# Reshaping a Nanobody Against a Staphylococcaceae Glutaredoxin

The target was a glutaredoxin from Staphylococcaceae: MKLIVLKKSNCMPCSMVERFLQGKLDGINHEILSVEESEGMEVAGMYGVMQVPVLIALDDNGVIIEKVGGYNPEAIDGILSKFGVDNG

The starting binder was a nanobody (VHH) of 122 residues: EVQLLESGGGEVQPGGSLRLSCAASGSSLSSYDMSWYRQAPGKQREWVSTIKPSGAIVYAESVKGRFTISRDNAKNTLYLQMSSLRAEDTAVYYCARLDDSSDHHYGYFFYWGQGTLVTVKP

The site had two adjoining parts. A helical stretch of the target carrying M41, E42, G45 and M46 lay against the binder's framework, with binder T50 and V58 of CDR2 also meeting target M41. Beside it, the target loops bearing K8 to C11 and V49 to V52 received CDR3. Residues are numbered sequentially along each chain, not by an antibody scheme.

Nothing was measured at the bench; all structures and effects on binding were predicted by a model. Each round modified the best design so far, and substitutions were carried forward only if they improved on it.

## CDR2 and the aromatic residues of CDR3

Round 1 tried V58->W in CDR2, and the bottom line was poorer predicted binding. The valine had rested against target M41, whereas the tryptophan variant could not be placed reliably on the target. The large indole ring may have been a poor fit beside the methionine.

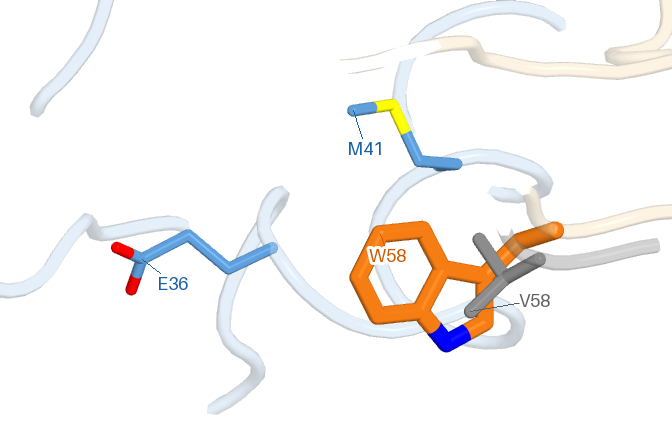
Binder V58->W is shown near target E36 and M41, with the old side chain in gray, the new one in orange and target residues in blue. In every panel, a dashed line is a polar contact in that particular model; the description keeps to bonds found in a majority of the models.

Under Y108->N/F110->D, in round 2, the modelled interface became weaker. Binder Y108 had touched target K8 and C11 and hydrogen-bonded to the backbones of N10 and V52. Binder F110 had occupied a nonpolar patch formed by target V35, A44, V49 and M50. No dependable arrangement emerged for the variant. Burying a carboxylate in such a patch is usually costly, although the loss could not be assigned to either substitution alone.

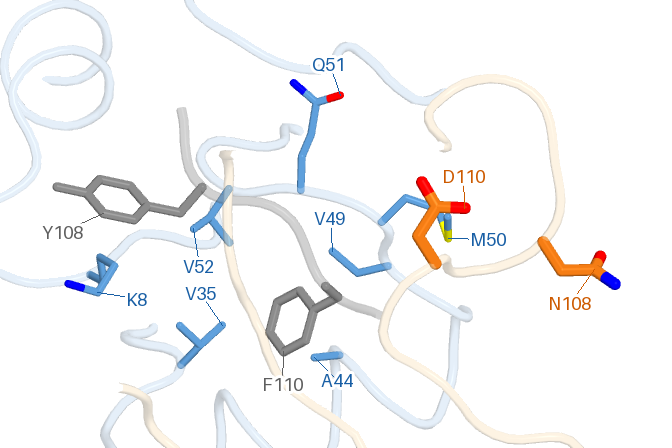
The Y108->N/F110->D variant is laid onto the earlier design's pose, near target K8, V35, A44, V49, M50 and V52.

When introduced in round 3, K52->F/G107->V had essentially no effect on predicted binding. Both original residues had only grazed the target. In CDR2, F52 now leaned on target M41, while V107 in CDR3 met target Q51 and G70. However, binder D33 came close to target E36, and repulsion between these acids may have offset the added packing.

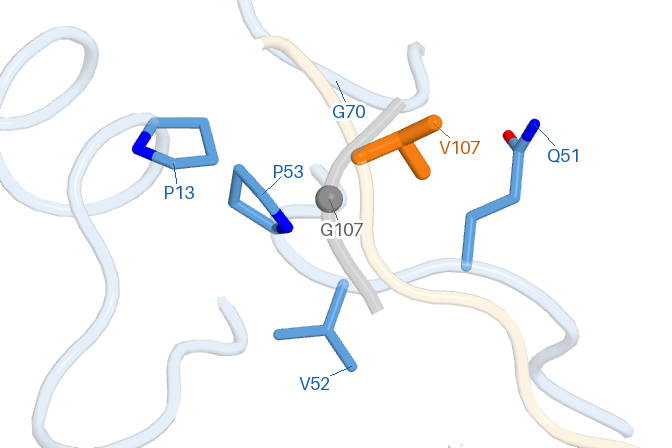
Binder G107->V is shown with target P13, Q51, V52, P53 and G70.

In round 4, the affinity computed for V58->A trailed that of the best design so far. Alanine lacks the two methyl groups with which valine could reach target M41, and the variant's placement was uncertain. Together with round 1, this suggested that valine's fit against the methionine was useful in this design.

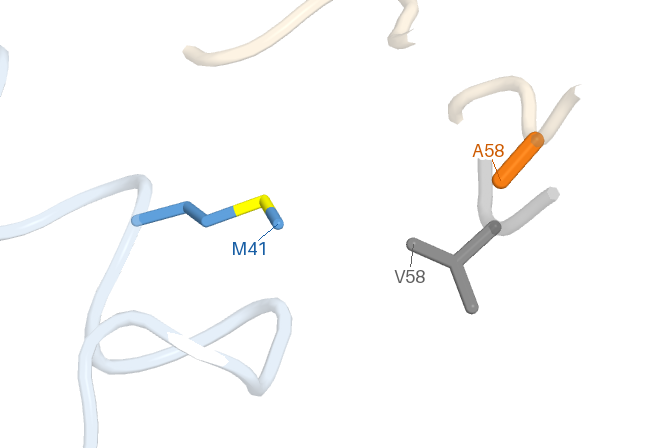
Binder V58->A is shown beside target M41.

The S31->Y/Y106->P change of round 5 was predicted to be about neutral for binding. Binder S31, in CDR1, had made no steady contact, and binder Y106 had formed a backbone hydrogen bond to target Q51. The variant gave no trustworthy geometry, so contacts could not explain why it was tolerated.

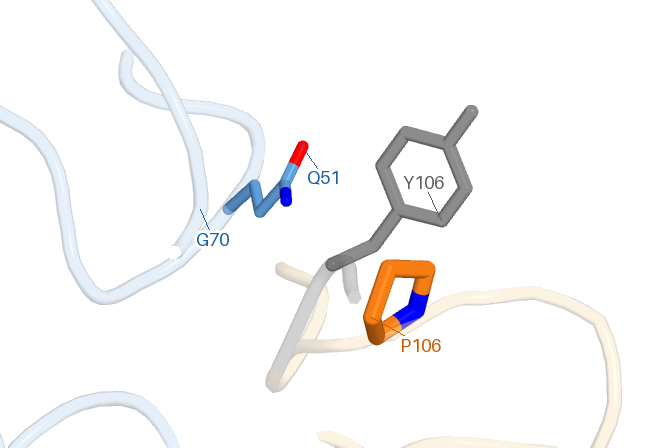
Binder Y106->P is shown with target Q51 and G70.

The F110->V variant of round 6 was a weaker predicted binder than the best design so far, which was still the starting sequence. The phenylalanine had spanned target V35, A44, V49 and M50, and with valine the binding mode was unresolved. Valine is also hydrophobic, but it was perhaps too short to cover enough of this patch.

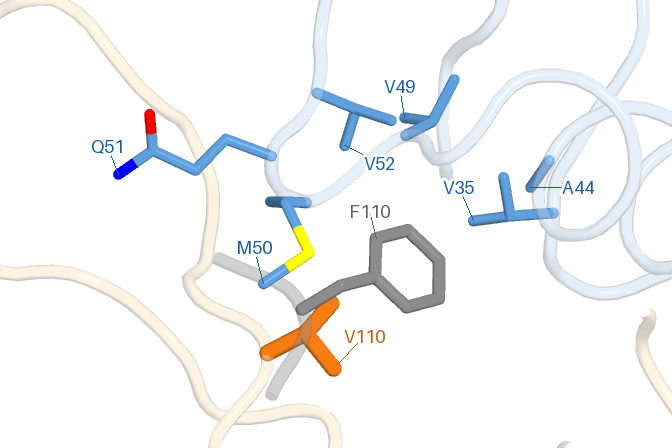
Binder F110->V is shown among target V35, A44, V49, M50, Q51 and V52.

## CDR3 along target Q51 and K8

For Y106->G/F109->Y, in round 7, the verdict was that predicted binding stayed about the same. Binder G106 kept the backbone hydrogen bond to target Q51, and binder Y109 lay against that glutamine as phenylalanine had. A main-chain bond needs no particular side chain, which may explain why the ring at position 106 seemed dispensable.

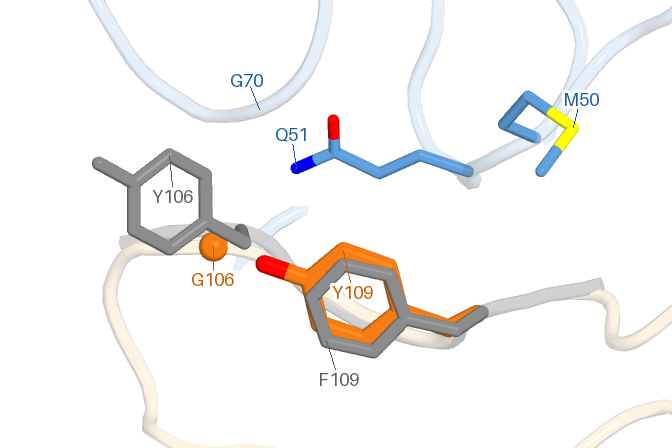
Binder Y106->G/F109->Y is shown with target M50, Q51 and G70.

Under F109->D, in round 8, the computed interface became stronger, and the substitution was kept. The phenylalanine had lain against target Q51, whereas the aspartate only brushed M50 and Q51. The gains appeared nearby: binder Y106 settled against target G69 and G70, and binder G107 formed a main-chain hydrogen bond with target V52. Replacing the ring with a small polar group probably let the loop sit closer to the target.

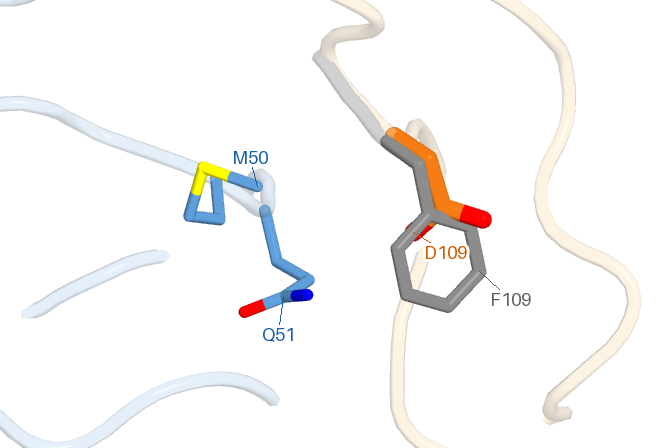
Binder F109->D is shown beside target M50 and Q51.

Introduced into this new design in round 9, Y108->D left predicted binding about level and was not retained. The binder shifted, and position 108 exchanged its contacts with target K8, N10, C11 and V52 for M50 and Q51. Binder D99 and S101 picked up hydrogen bonds to target K8 and N10, respectively, and binder L98 moved from target K8 to V35. Meanwhile, binder V58 lost target M41, and binder H105 lost its backbone bond to target Y71. The gains and losses apparently balanced.

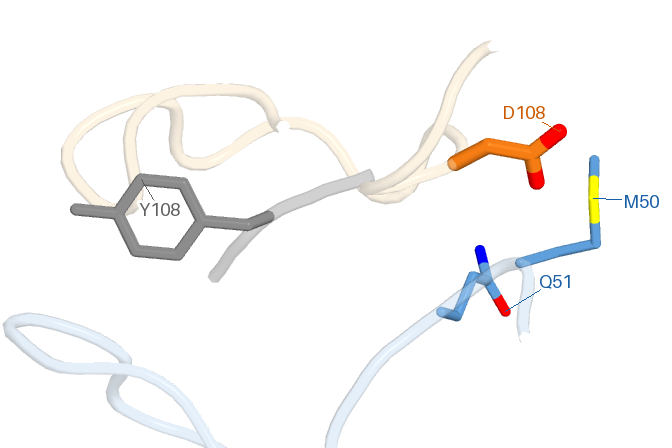
Binder Y108->D is shown with target M50 and Q51, the old binder laid onto the new pose.

In round 10, the affinity expected from L98->N fell far below that of the best design so far. This CDR3 leucine had rested against target K8, and the asparagine variant found no well-defined position. Lysine has a long hydrocarbon stem beneath its charge, which a leucine plausibly suited better than a short polar amide.

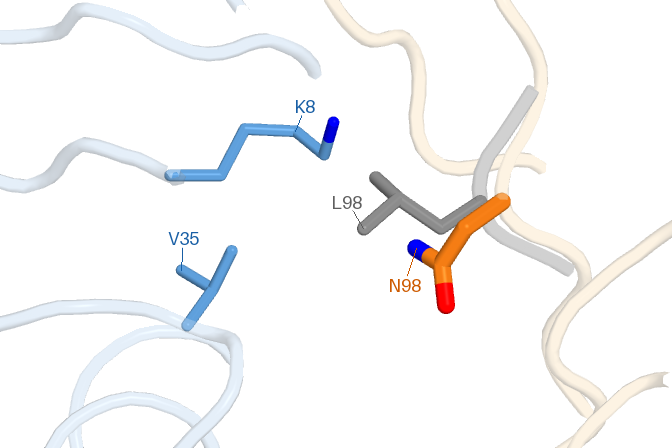
Binder L98->N is shown with target K8 and V35.

The D109->H/F110->W change of round 11 was predicted to hurt binding severely. It put a ring back at binder position 109, where aspartate had made little contact, and enlarged the residue on the nonpolar patch around target V49 and M50. Either might have unseated the loop, but the complex was too uncertain to show how.

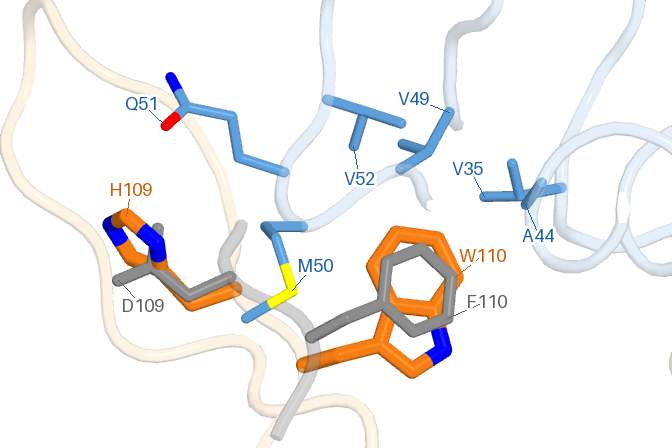
Binder D109->H/F110->W is shown among target V35, A44, V49, M50, Q51 and V52.

As a variant of the best design so far, Y106->V in round 12 was a stronger predicted binder, and it was carried forward with D109. The tyrosine had touched target Q51, G69 and G70, while valine kept only Q51. The contacts did not explain the gain, though a compact, beta-branched residue may have favored a suitable loop shape.

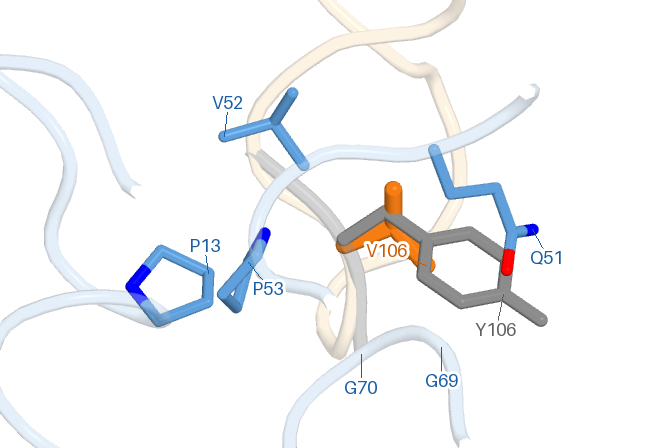
Binder Y106->V is shown with target P13, Q51, V52, P53, G69 and G70.

## CDR2 at the acidic edge and CDR3 on the target loops

Round 13 tried K52->I/G107->W, and the result was far poorer predicted binding. By this stage binder K52 hydrogen-bonded to the backbone of target E36, and binder G107 paired its main chain with target V52. The variant could not be positioned with confidence. Tryptophan may have been too bulky where the backbones approached, although its effect was not separated from that of the isoleucine.

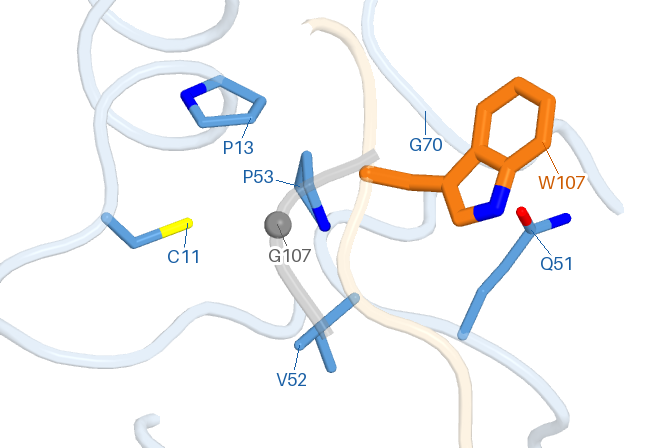
Binder G107->W is shown with target C11, P13, Q51, V52, P53 and G70.

Under V58->K, in round 14, the modelled interface became weaker. The lysine formed a salt bridge with target E37 and a hydrogen bond to the backbone of E36, but gave up valine's contact with target M41. Exposed charge pairs compete with water, and these seemingly did not repay the lost nonpolar packing.

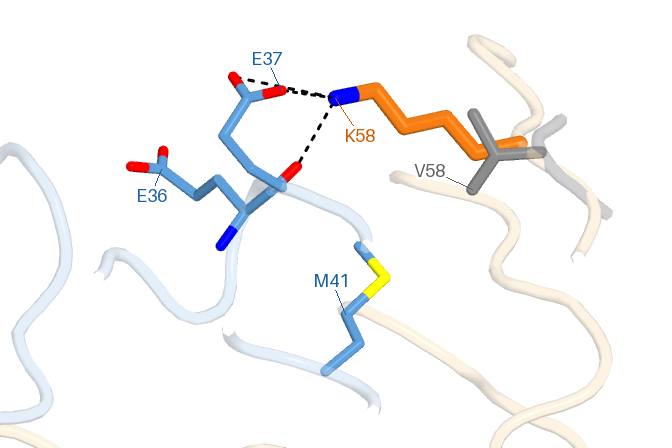
Binder V58->K is shown with target E36, E37 and M41.

When introduced in round 15, L98->Y greatly impaired predicted binding. The leucine's contact with target K8 again gave way to an ill-defined complex. Since both a small amide and a large aromatic ring had fared badly, the position appeared to need leucine's shape as well as its nonpolar character.

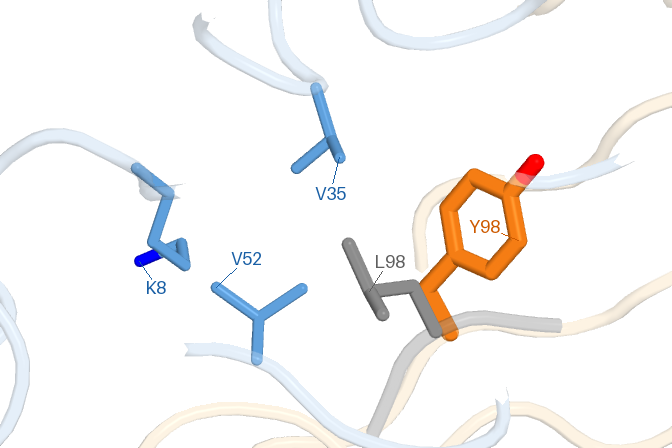
Binder L98->Y is shown with target K8, V35 and V52.

In round 16, the affinity predicted for K52->F/H104->P exceeded that of the best design so far, and both substitutions were kept. Binder F52 replaced the lysine's hydrogen bond with packing against target E36 and M41. Binder P104, like the histidine before it, only skimmed target P13, but it may have stiffened CDR3. Elsewhere, binder H105 settled against target Y71, and binder D33 formed a salt bridge with target K8. F52 had been part of a neutral pair in round 3 and was never tried alone, so its share of the gain was unknown.

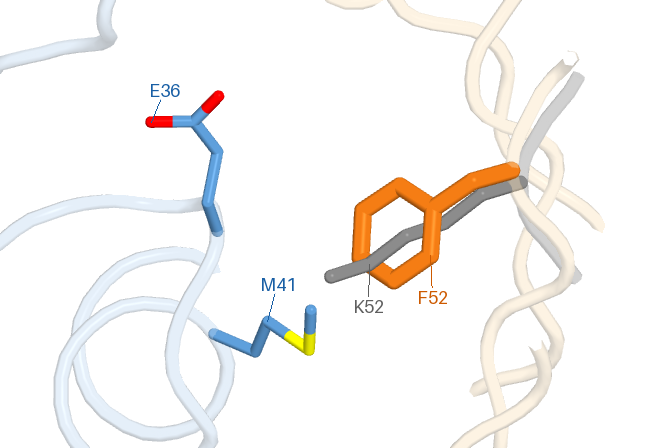
Binder K52->F is shown beside target E36 and M41.

The V58->K/F110->I change of round 17 was predicted to help binding, and both substitutions were retained. Binder K58 made the same bonds to target E36 and E37 as in round 14. Binder I110 lost the ring's contacts with target V35, A44 and V52, but held V49, M50 and the backbone bond to M50. Binder W47 gained a backbone hydrogen bond to target E42.

One reading is that binder F52 now covered target M41, freeing position 58 to reach the acids, while isoleucine was long enough at position 110 where valine had not been. Because the substitutions arrived together, neither could be credited alone.

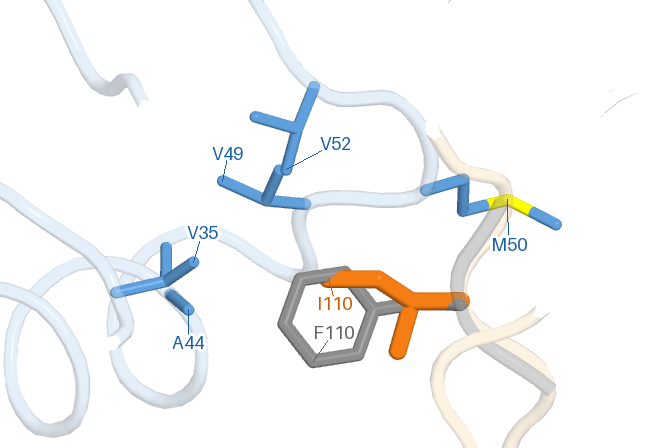
Binder F110->I is shown among target V35, A44, V49, M50 and V52.

## The interface as a whole

The best design overall carried K52->F/V58->K/H104->P/Y106->V/F109->D/F110->I. It was predicted to bind far better than the starting nanobody, and its interface was modelled with confidence.

Its sequence was: EVQLLESGGGEVQPGGSLRLSCAASGSSLSSYDMSWYRQAPGKQREWVSTIFPSGAIKYAESVKGRFTISRDNAKNTLYLQMSSLRAEDTAVYYCARLDDSSDPHVGYDIYWGQGTLVTVKP

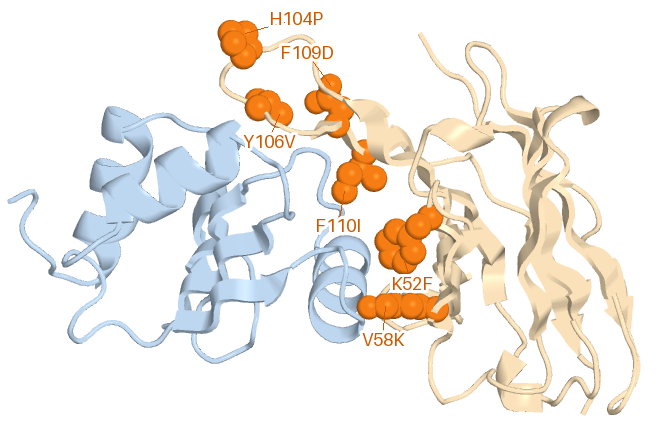
The whole final complex is shown with the target in pale blue, the binder in pale orange and the side chains that differ from the start as orange spheres.

The predictions favored a binder that kept target M41 covered, here with Y37, W47, T50 and F52. Complementary charges lay nearby, binder K58 pairing with target E37 and binder D33 with target K8. Position 58 depended on context: valine was preferred until lysine appeared in a design that also held F52, P104 and I110.

In CDR3, the predictions favored leucine at 98 against target K8 and a substantial hydrophobic residue, phenylalanine or isoleucine, at 110 against target V49 and M50. Main-chain hydrogen bonds joined binder H105 to target Y71, binder G107 and Y108 to target V52, and binder I110 to target M50. Along this stretch, valine at 106 and aspartate at 109 did better than the original rings, while Y108 was replaceable when the binder shifted.

The substitutions to avoid, by the same predictions, were asparagine or tyrosine at binder position 98, alanine or tryptophan at 58, and valine at 110. Tryptophan at 107, and tryptophan or aspartate at 110, were also suspect, although each was tried only alongside another substitution.